Q: The target is a DUF427 domain-containing protein from Alphaproteobacteria bacterium.

Target sequence: MQAASSAGAAGRSYRRRDKRRGRACGRTFLMKAIWRDEVIAESDRILEVDGYRYFPRESVRMELLQRAPKTQSDLACPHGVQFYDLATDAARSERAAWSYEAPRARMKEVDHWIGFWNDVQVE

Starting binder: MLDVKELRKKYSLDEIADIIIKAVEEKGKAYVKLPGFPNIDMPLRVFKKDGNWVIIIEFSFGDDVEGVVYAIPEGEKEKAKKLLKELSKN

Backbone model:
Amino acid sequence: MQAASSAGAAGRSYRRRDKRRGRACGRTFLMKAIWRDEVIAESDRILEVDGYRYFPRESVRMELLQRAPKTQSDLACPHGVQFYDLATDAARSERAAWSYEAPRARMKEVDHWIGFWNDVQVE
Amino acid sequence: MLDVKELRKKYSLDEIADIIIKAVEEKGKAYVKLPGFPNIDMPLRVFKKDGNWVIIIEFSFGDDVEGVVYAIPEGEKEKAKKLLKELSKN
């Protein structure tokens, strides 16, 4: 048994299969991430996993992303998730982007890539 | 189902944790929809078993469900409350 620790209560990790859930689907798409009418990422090398589109880090305006403090749910995540706030001089969107920094298994395909959601449009 | 995003419109995280605990004490269990995490599409499960508060968070990655089970002695209710508050911060 492995327990997540240091910042909260220890827990016991587990993994099981759920065949009724959707599969991860890796594909390459030509796409942009747009926030408040600004293009913040653009790439012809997008991977889609579990319905989320991931951008290579080099295609993202990383200067607009600020690492958010980790929550207990983030610490419980098996893939080392790091959320980011998206911020310009004019506006901020909390936890609008994420990246897996210690991915396992299939999530290794998007190691350190950036996903977007909430008020970021991926088109 | 207790939806944290909706409850936060009216209640603090401390009050939400008390609501969850009360639901477990009155109904035996609570299911809690956590905000703000794309791979958490199953509710947090909270109940008592074998002298413990049991709290389970699950993530979906393709066909796999990966999770963490927290077991906190029943007499340490404040520790269970603290964990529920921390899991509700997204």
């Amino acid at each position: 048994m492995q327990a997540a620790s240091s910042a909260g209560a220890a827990g016991r990790s587990y993994r099981r299969r759920d065949k009724r859930r959707g599969r991860a689907c890796g594909r390459t798409f030509l796409m942009k991430a747009i926030w408040r009418d600004e293009v913040i990422a653009e790439s012809d090398r997008i991977l889609e996993v579990d319905g989320y589109r991931y951008f290579p880090r080099e295609s993202v305006r990383m200067e607009l992303l600020q690492r958010a403090p980790k929550t207990q749910s983030d610490l419980a995540c098996p893939h080392g998730v790091q959320f980011y706030d998206l911020a310009t001089d004019a506006a901020r969107s909390e936890r609008a982007a994420w990246s897996y920094e210690a991915p396992r298994a299939r999530m290794k395909e998007v190691d350190h890539w950036i996903g977007f959601w909430n008020d970021v449009q991926v088109e | 189902m207790l939806d944290v995003k909706e409850l936060r419109k009216k209640y603090s995280l401390d009050e939400i944790a008390d609501i969850i605990i009360k639901a477990v004490e009155e109904k035996g269990k609570a299911y809690v929809k956590l905000p703000g995490f794309p791979n958490i599409d199953m509710p947090l499960r909270v109940f008592k078993k074998d002298g413990n508060w049991v709290i389970i968070i699950e993530f979906s990655f393709g066909d796999d469900v990966e999770g963490v089970v927290y077991a906190i002695p029943e007499g340490e209710k404040e520790k269970a409350k603290k964990l529920l508050k921390e899991l509700s911060k997204n």

All structures and binding effects here are computed, and only experiments could confirm them.

The first mutant carries S60W and G67Y. Binder S60 hydrogen-bonds to target R21, and binder G67 pairs backbone to backbone with target Y14. What happens?

A: Predicted affinity decreases sharply. W60 finds no steady partner, Y67 only grazes target R12, and the binder's D41 loses its salt bridge to target R21. These strand positions may lack room for large rings. The starting design remains the template, the best so far, on which each mutant is built.

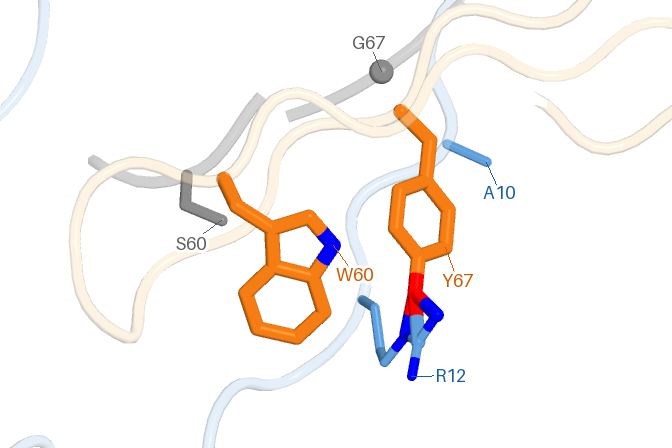
G67Y and S60W near target A10 and R12, with the old binder laid onto the new pose; old side chains are gray, new ones orange and target residues blue. These views use one predicted model apiece and draw its polar contacts as dashes; the description keeps to bonds found in a majority of the models.

Q: What about M42W with K89L? The old residues only brush target R16 and T71, respectively.

A: This mutant is predicted to bind far more weakly, with no reliable placement on the target. Such light original contacts don't explain the drop.

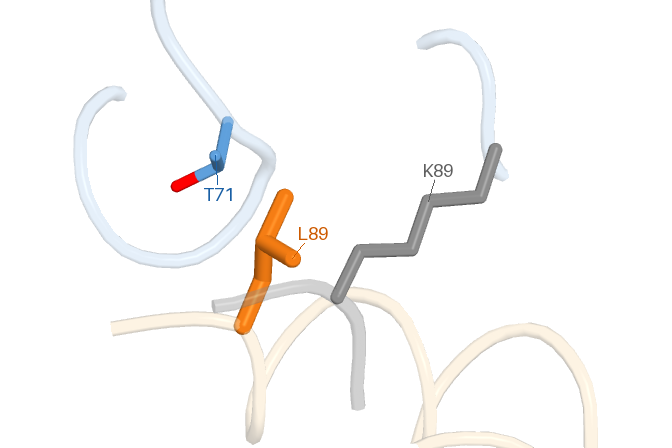
K89L beside target T71.

Q: Next are F61V and Y70T. F61 rests against target P78, H79, Y100 and M107, while Y70 touches target A9 and G11 and hydrogen-bonds to Q72.

A: The pair comes out far behind in the prediction, and its binding mode is uncertain. Short, branched side chains probably cannot reach the surfaces the two rings covered.

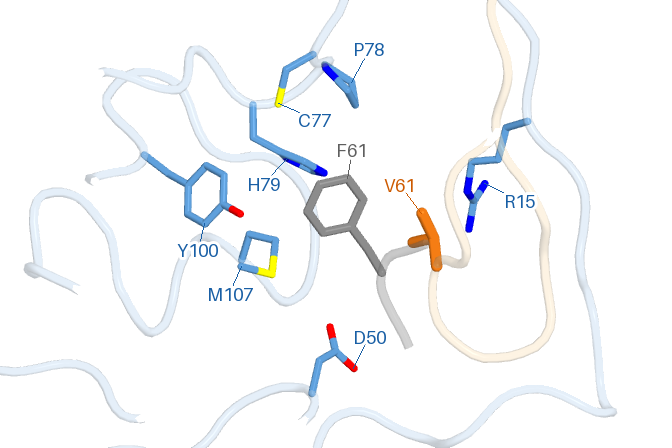
F61V laid onto the earlier pose, near target P78, H79, Y100 and M107.

Q: V68 sits against target G11 and A76, and helix residue E86 against target Q72. How do V68W and E86N fare?

A: The mutant is expected to be a much weaker binder, and no dependable pose emerges. Tryptophan may crowd a spot that fits valine, while the shorter asparagine may fall short of target Q72.

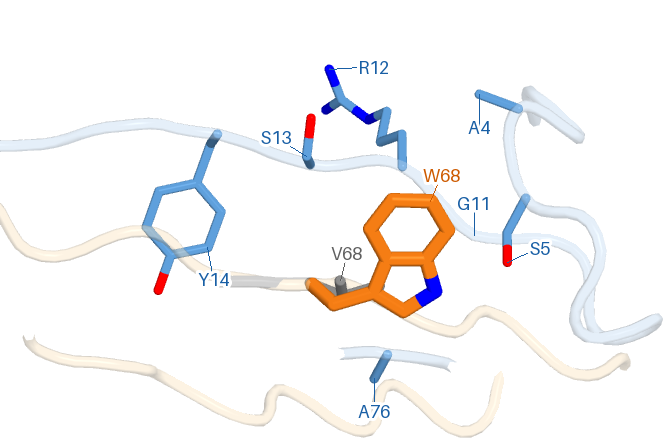
V68W among target G11, R12, Y14 and A76.

Q: And V69Q with L87Q? V69 pairs with the backbone of target R12 and touches Y14. L87 lies against target Q72, and its backbone hydrogen-bonds to target S73.

A: Predicted affinity falls steeply, leaving the pose unresolved. Both mutations put a polar amide in place of a hydrophobic side chain, which could weaken the interface or the binder's own fold.

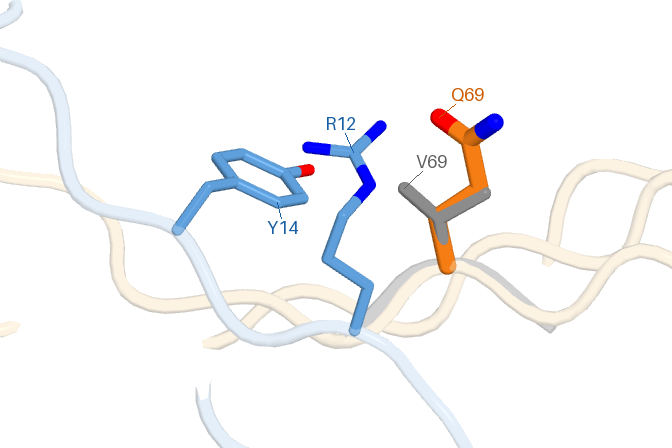
V69Q laid onto the earlier pose, beside target R12 and Y14.

Q: N39D and K89E both introduce acids. Loop residue N39 hydrogen-bonds to target Y100, and K89 grazes target T71. What follows?

A: The mutant is predicted to bind more weakly. D39 still touches target Y100 but loses the hydrogen bond, and E89 stays marginal. A carboxylate near target D50 may be unfavorable, even though the binder's E66 gains salt bridges to target R15 and R104.

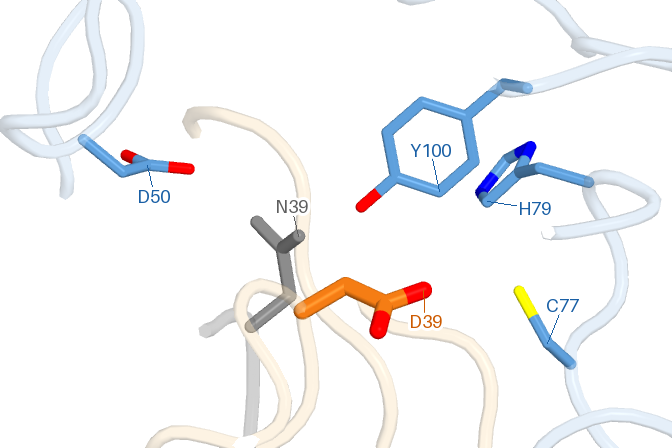
N39D near target D50, H79 and Y100.

Q: What do D63W and Y70W do? D63 shares a backbone hydrogen bond with target D18, and Y70 contacts target A9, G11 and Q72.

A: They come out behind in the prediction. W63 keeps its backbone bond and leans on target R17, but W70 retains only target G11. Losing the hydrogen bond to target Q72 may contribute, as may removing an acid from an arginine-rich neighborhood.

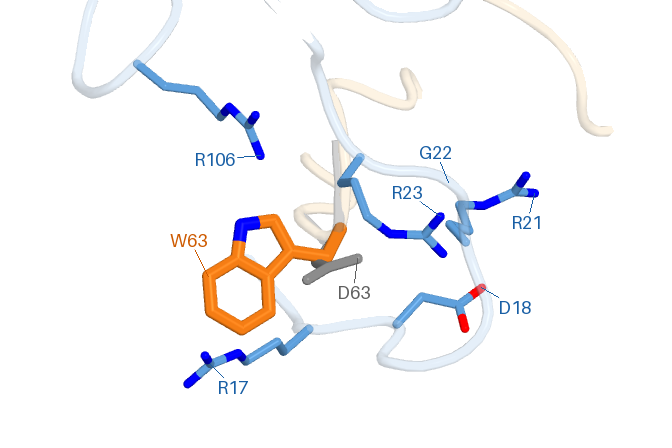
D63W near target R17, D18 and R21.

Q: Now consider M42R and V65I. M42 skims target R16, while V65 lies against that residue and pairs with its backbone.

A: Predicted affinity increases, and this mutant becomes the template. R42 forms a salt bridge with target D18, despite the like charge of target R16 nearby. I65 keeps valine's contacts and also reaches target D18. The charge pair and the extra packing could each help.

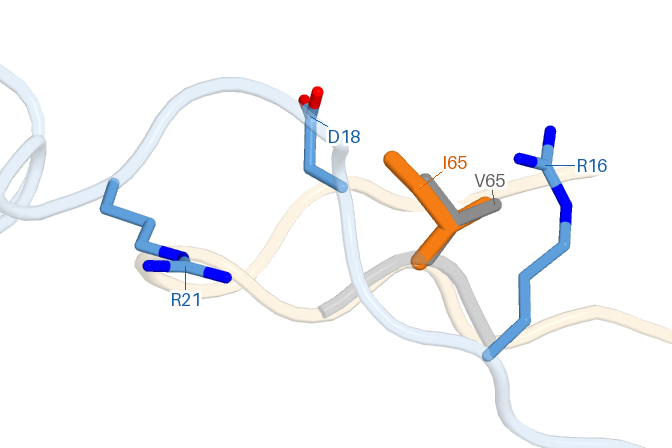
V65I beside target R16, D18 and R21.

Q: On that template, what about N39R and G67M? N39 hydrogen-bonded to target Y100 in the starting design, and G67 pairs with the backbone of target Y14.

A: The result is expected to be a far weaker binder. R39 makes a salt bridge with target D50, touches Y52, and hydrogen-bonds to Y54 and the V49 backbone. M67 keeps its pairing. However, the bridge from binder R42 to target D18 disappears, as does packing by binder I56 and I57. The larger side chains may gain local contacts at the expense of the overall fit.

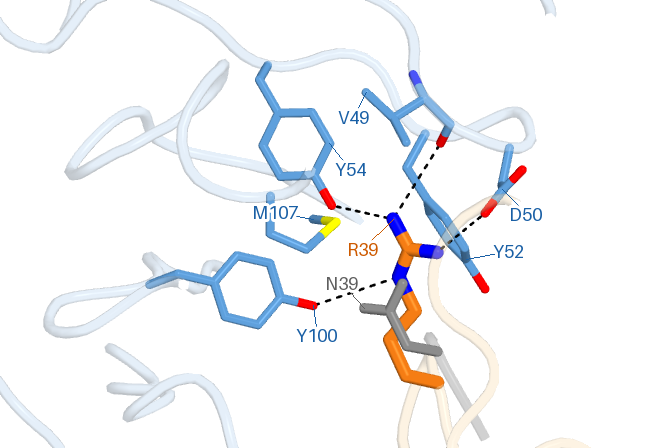
N39R among target V49, D50, Y52 and Y54.

Q: I65V restores valine where isoleucine touches target R16 and D18. It comes with N90D, at a terminal residue that hydrogen-bonds to target T71 and S73. What is the outcome?

A: Predicted affinity drops a long way. V65 keeps the same partners, but D90 loses both hydrogen bonds and merely brushes target T71 and R95. Binder F37 also loses touch with target S73. The missing amide is a plausible cause, though its effect isn't isolated.

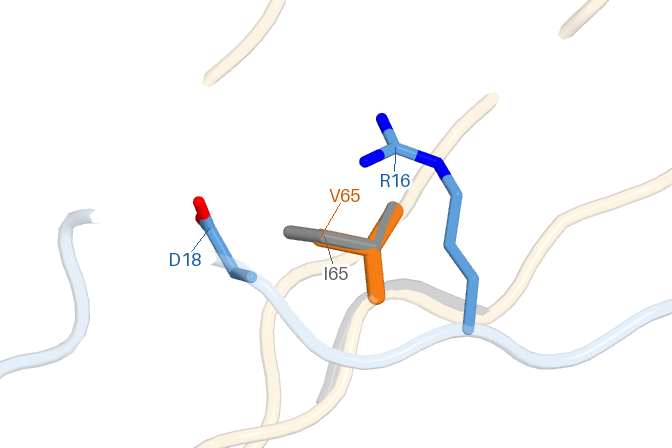
I65V beside target R16 and D18.

Q: How about Y70H and N90H? Y70 covers target A9 through G11 and hydrogen-bonds to Q72, while N90 bonds to target T71 and S73.

A: This mutant is predicted to bind much more weakly, without a trustworthy pose. Histidine can form hydrogen bonds, but its reach and geometry may not reproduce those of tyrosine or asparagine.

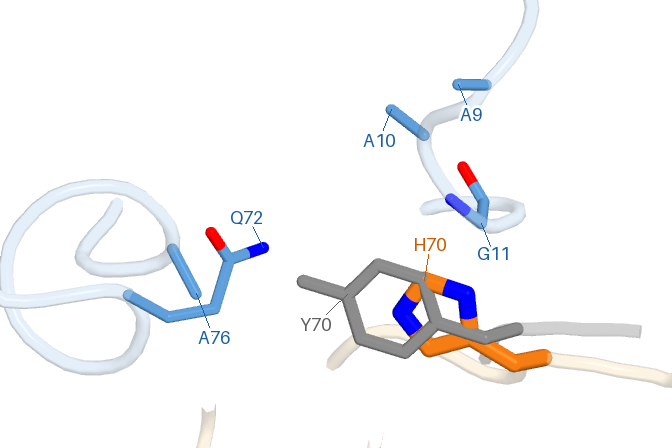
Y70H near target A9, A10, G11 and Q72.

Q: F37 nestles among target S73, D74, C77, V81 and F83, and F59 covers target A76, C77 and P78. What happens with F37R and F59V?

A: They land far behind in the prediction, with no settled binding mode. Arginine probably brings charge into a largely nonpolar site, and valine offers less surface than a phenyl ring.

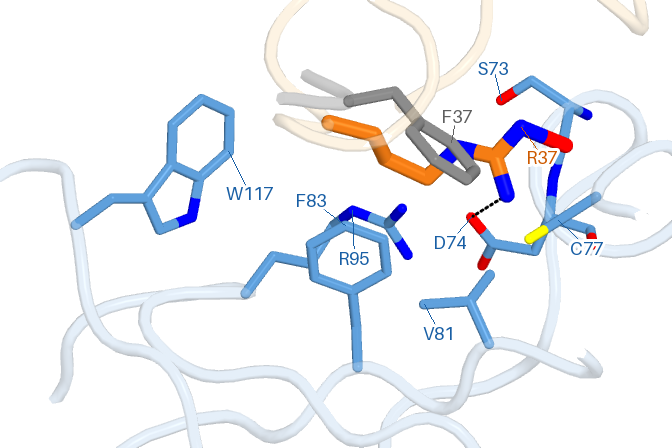
F37R among target S73, D74, C77, V81 and F83.

Q: And K79G with K89P? Helix residue K79 has no lasting target contact, and K89, just past that helix, brushes target T71.

A: The mutant is expected to be a much weaker binder. G79 stays off the target and P89 meets target R95, while binder Y70 and N90 lose their hydrogen bonds to target Q72 and T71. Glycine may loosen the helix, and proline may redirect the tail.

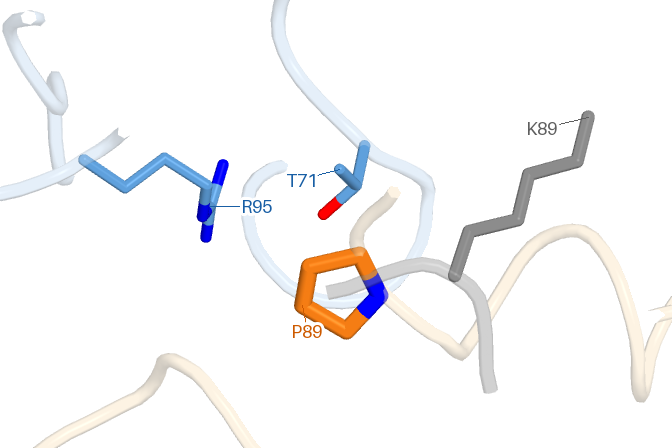
K89P near target T71 and R95.

Q: R8K lies in the binder's first helix and P43A in its second strand. Neither old residue touches the target consistently. What is predicted?

A: This mutant is predicted to bind more tightly and becomes the template. The new residues make no steady contacts either, but the pose shifts. The backbone of binder P38 now hydrogen-bonds to target Y100 instead of Y52, and binder N39 trades target Y100 for contact and a backbone hydrogen bond with target V49. The effect is presumably indirect; removing proline might let the strand and neighboring loop settle differently.

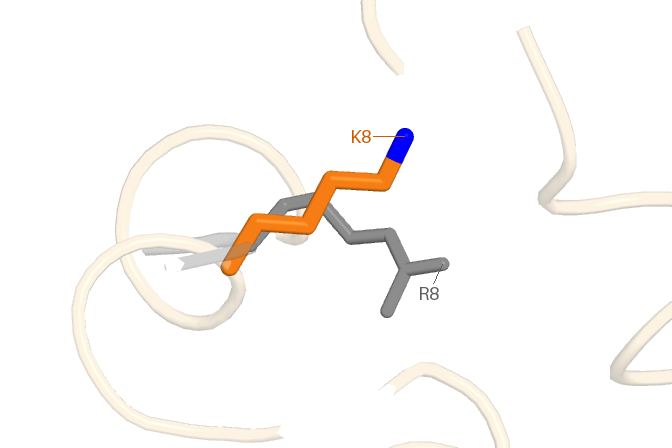
R8K, with no target residue close enough to be drawn.

Q: What of P38H and F59L? P38 sits among target Y52, F83, W98 and W117, with its backbone bonded to Y100. F59 covers target A76, C77 and P78.

A: Predicted affinity decreases greatly, and the binder cannot be placed with confidence. Compact proline probably suits that aromatic pocket better than polar histidine, and leucine may not replace phenylalanine's flat face.

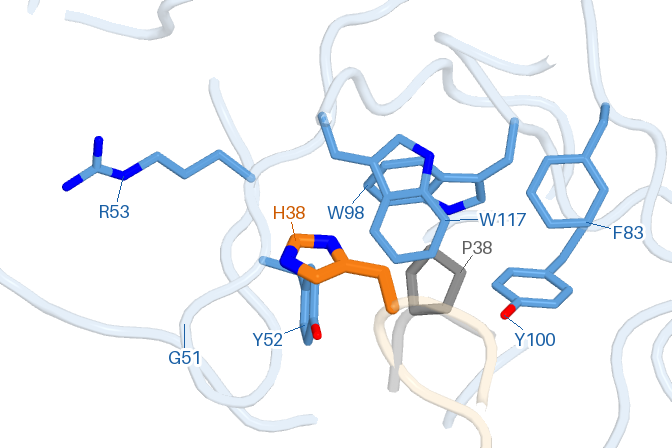
P38H laid onto the earlier pose, among target Y52, F83, W98 and W117.

Q: N39 now touches target V49 and Y52 and hydrogen-bonds to Y54 and the V49 backbone, while D64 grazes target A105. How do N39L and D64F fare?

A: They come out far behind in the prediction. In a shifted pose, L39 contacts target V49, D50, Y54 and M107, and F64 lies against target R15 and R17. Leucine's side chain cannot hydrogen-bond, and the added packing apparently fails to compensate.

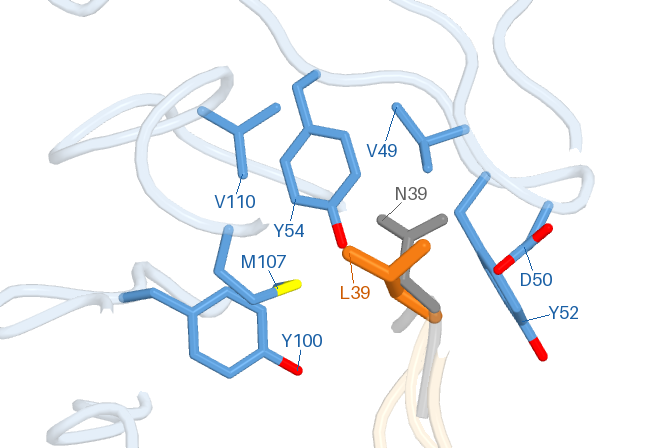
N39L near target V49, D50, Y54 and M107, with the old binder laid onto the new pose.

Q: What about N39D with E86Q? N39 bonds to target Y54 and the V49 backbone, and E86 rests against target Q72.

A: The mutant is predicted to bind far more weakly. Q86 keeps its contact, and D39 hydrogen-bonds to target Y54 and Y100 but leaves V49. The pose moves, and binder F37 loses target S73 and D74. Aspartate lacks asparagine's donor group, which may matter, though E86Q could contribute too.

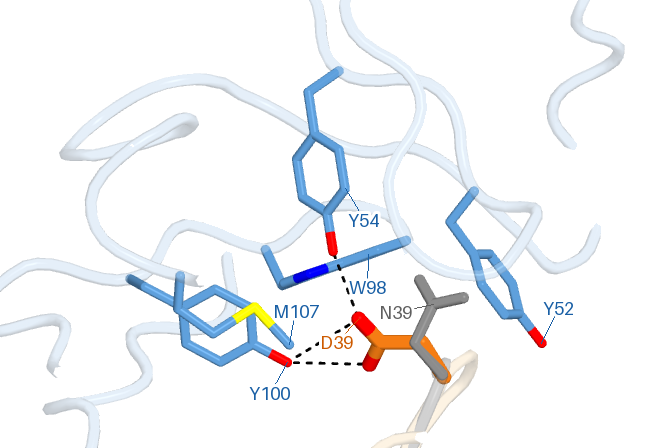
N39D near target Y52, Y54 and Y100, with the old binder laid onto the new pose.

Q: Which design is best overall?

A: The template carrying R8K, M42R, P43A and V65I. It is expected to be a much stronger binder than the start, and its interface is confidently predicted.

Final sequence: MLDVKELKKKYSLDEIADIIIKAVEEKGKAYVKLPGFPNIDRALRVFKKDGNWVIIIEFSFGDDIEGVVYAIPEGEKEKAKKLLKELSKN

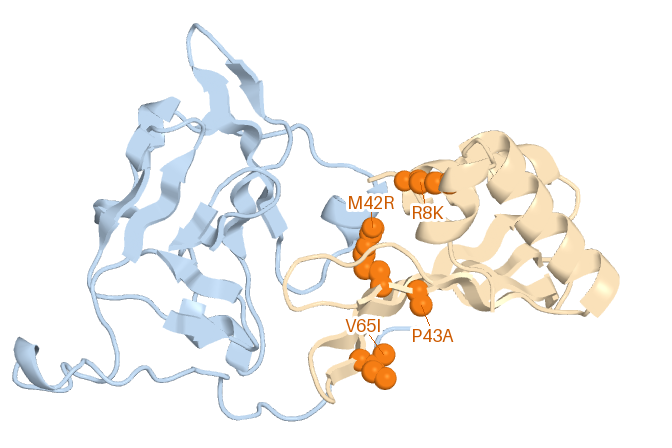
The final complex, with the target pale blue, the binder pale orange and side chains that differ from the start as orange spheres.

Q: What does this target want from a binder?

A: The predictions favor a mostly nonpolar core. That means phenylalanines at binder positions 37 and 59 around target C77, another at 61 against target V49 and M107, and proline at 38 in the aromatic pocket. Binder I40 covers target H79, Y100 and M107, compact V68 meets target A76, and L83, E86 and L87 surround target Q72.

Among polar contacts, they favor a neutral amide at 39 that can both donate and accept hydrogen bonds. Binder E66 pairs with target R104, and R42 ends up bonding to target S73 rather than D18. The earlier strand pairing with the target's N-terminal segment is absent from the final interface.

Mutations came in pairs, so individual effects remain inferences. Still, the predictions argue against shrinking the phenylalanines, replacing Y70 or N90, adding much bulk at 60, 67 or 68, or putting glycine and proline in and just after the C-terminal helix.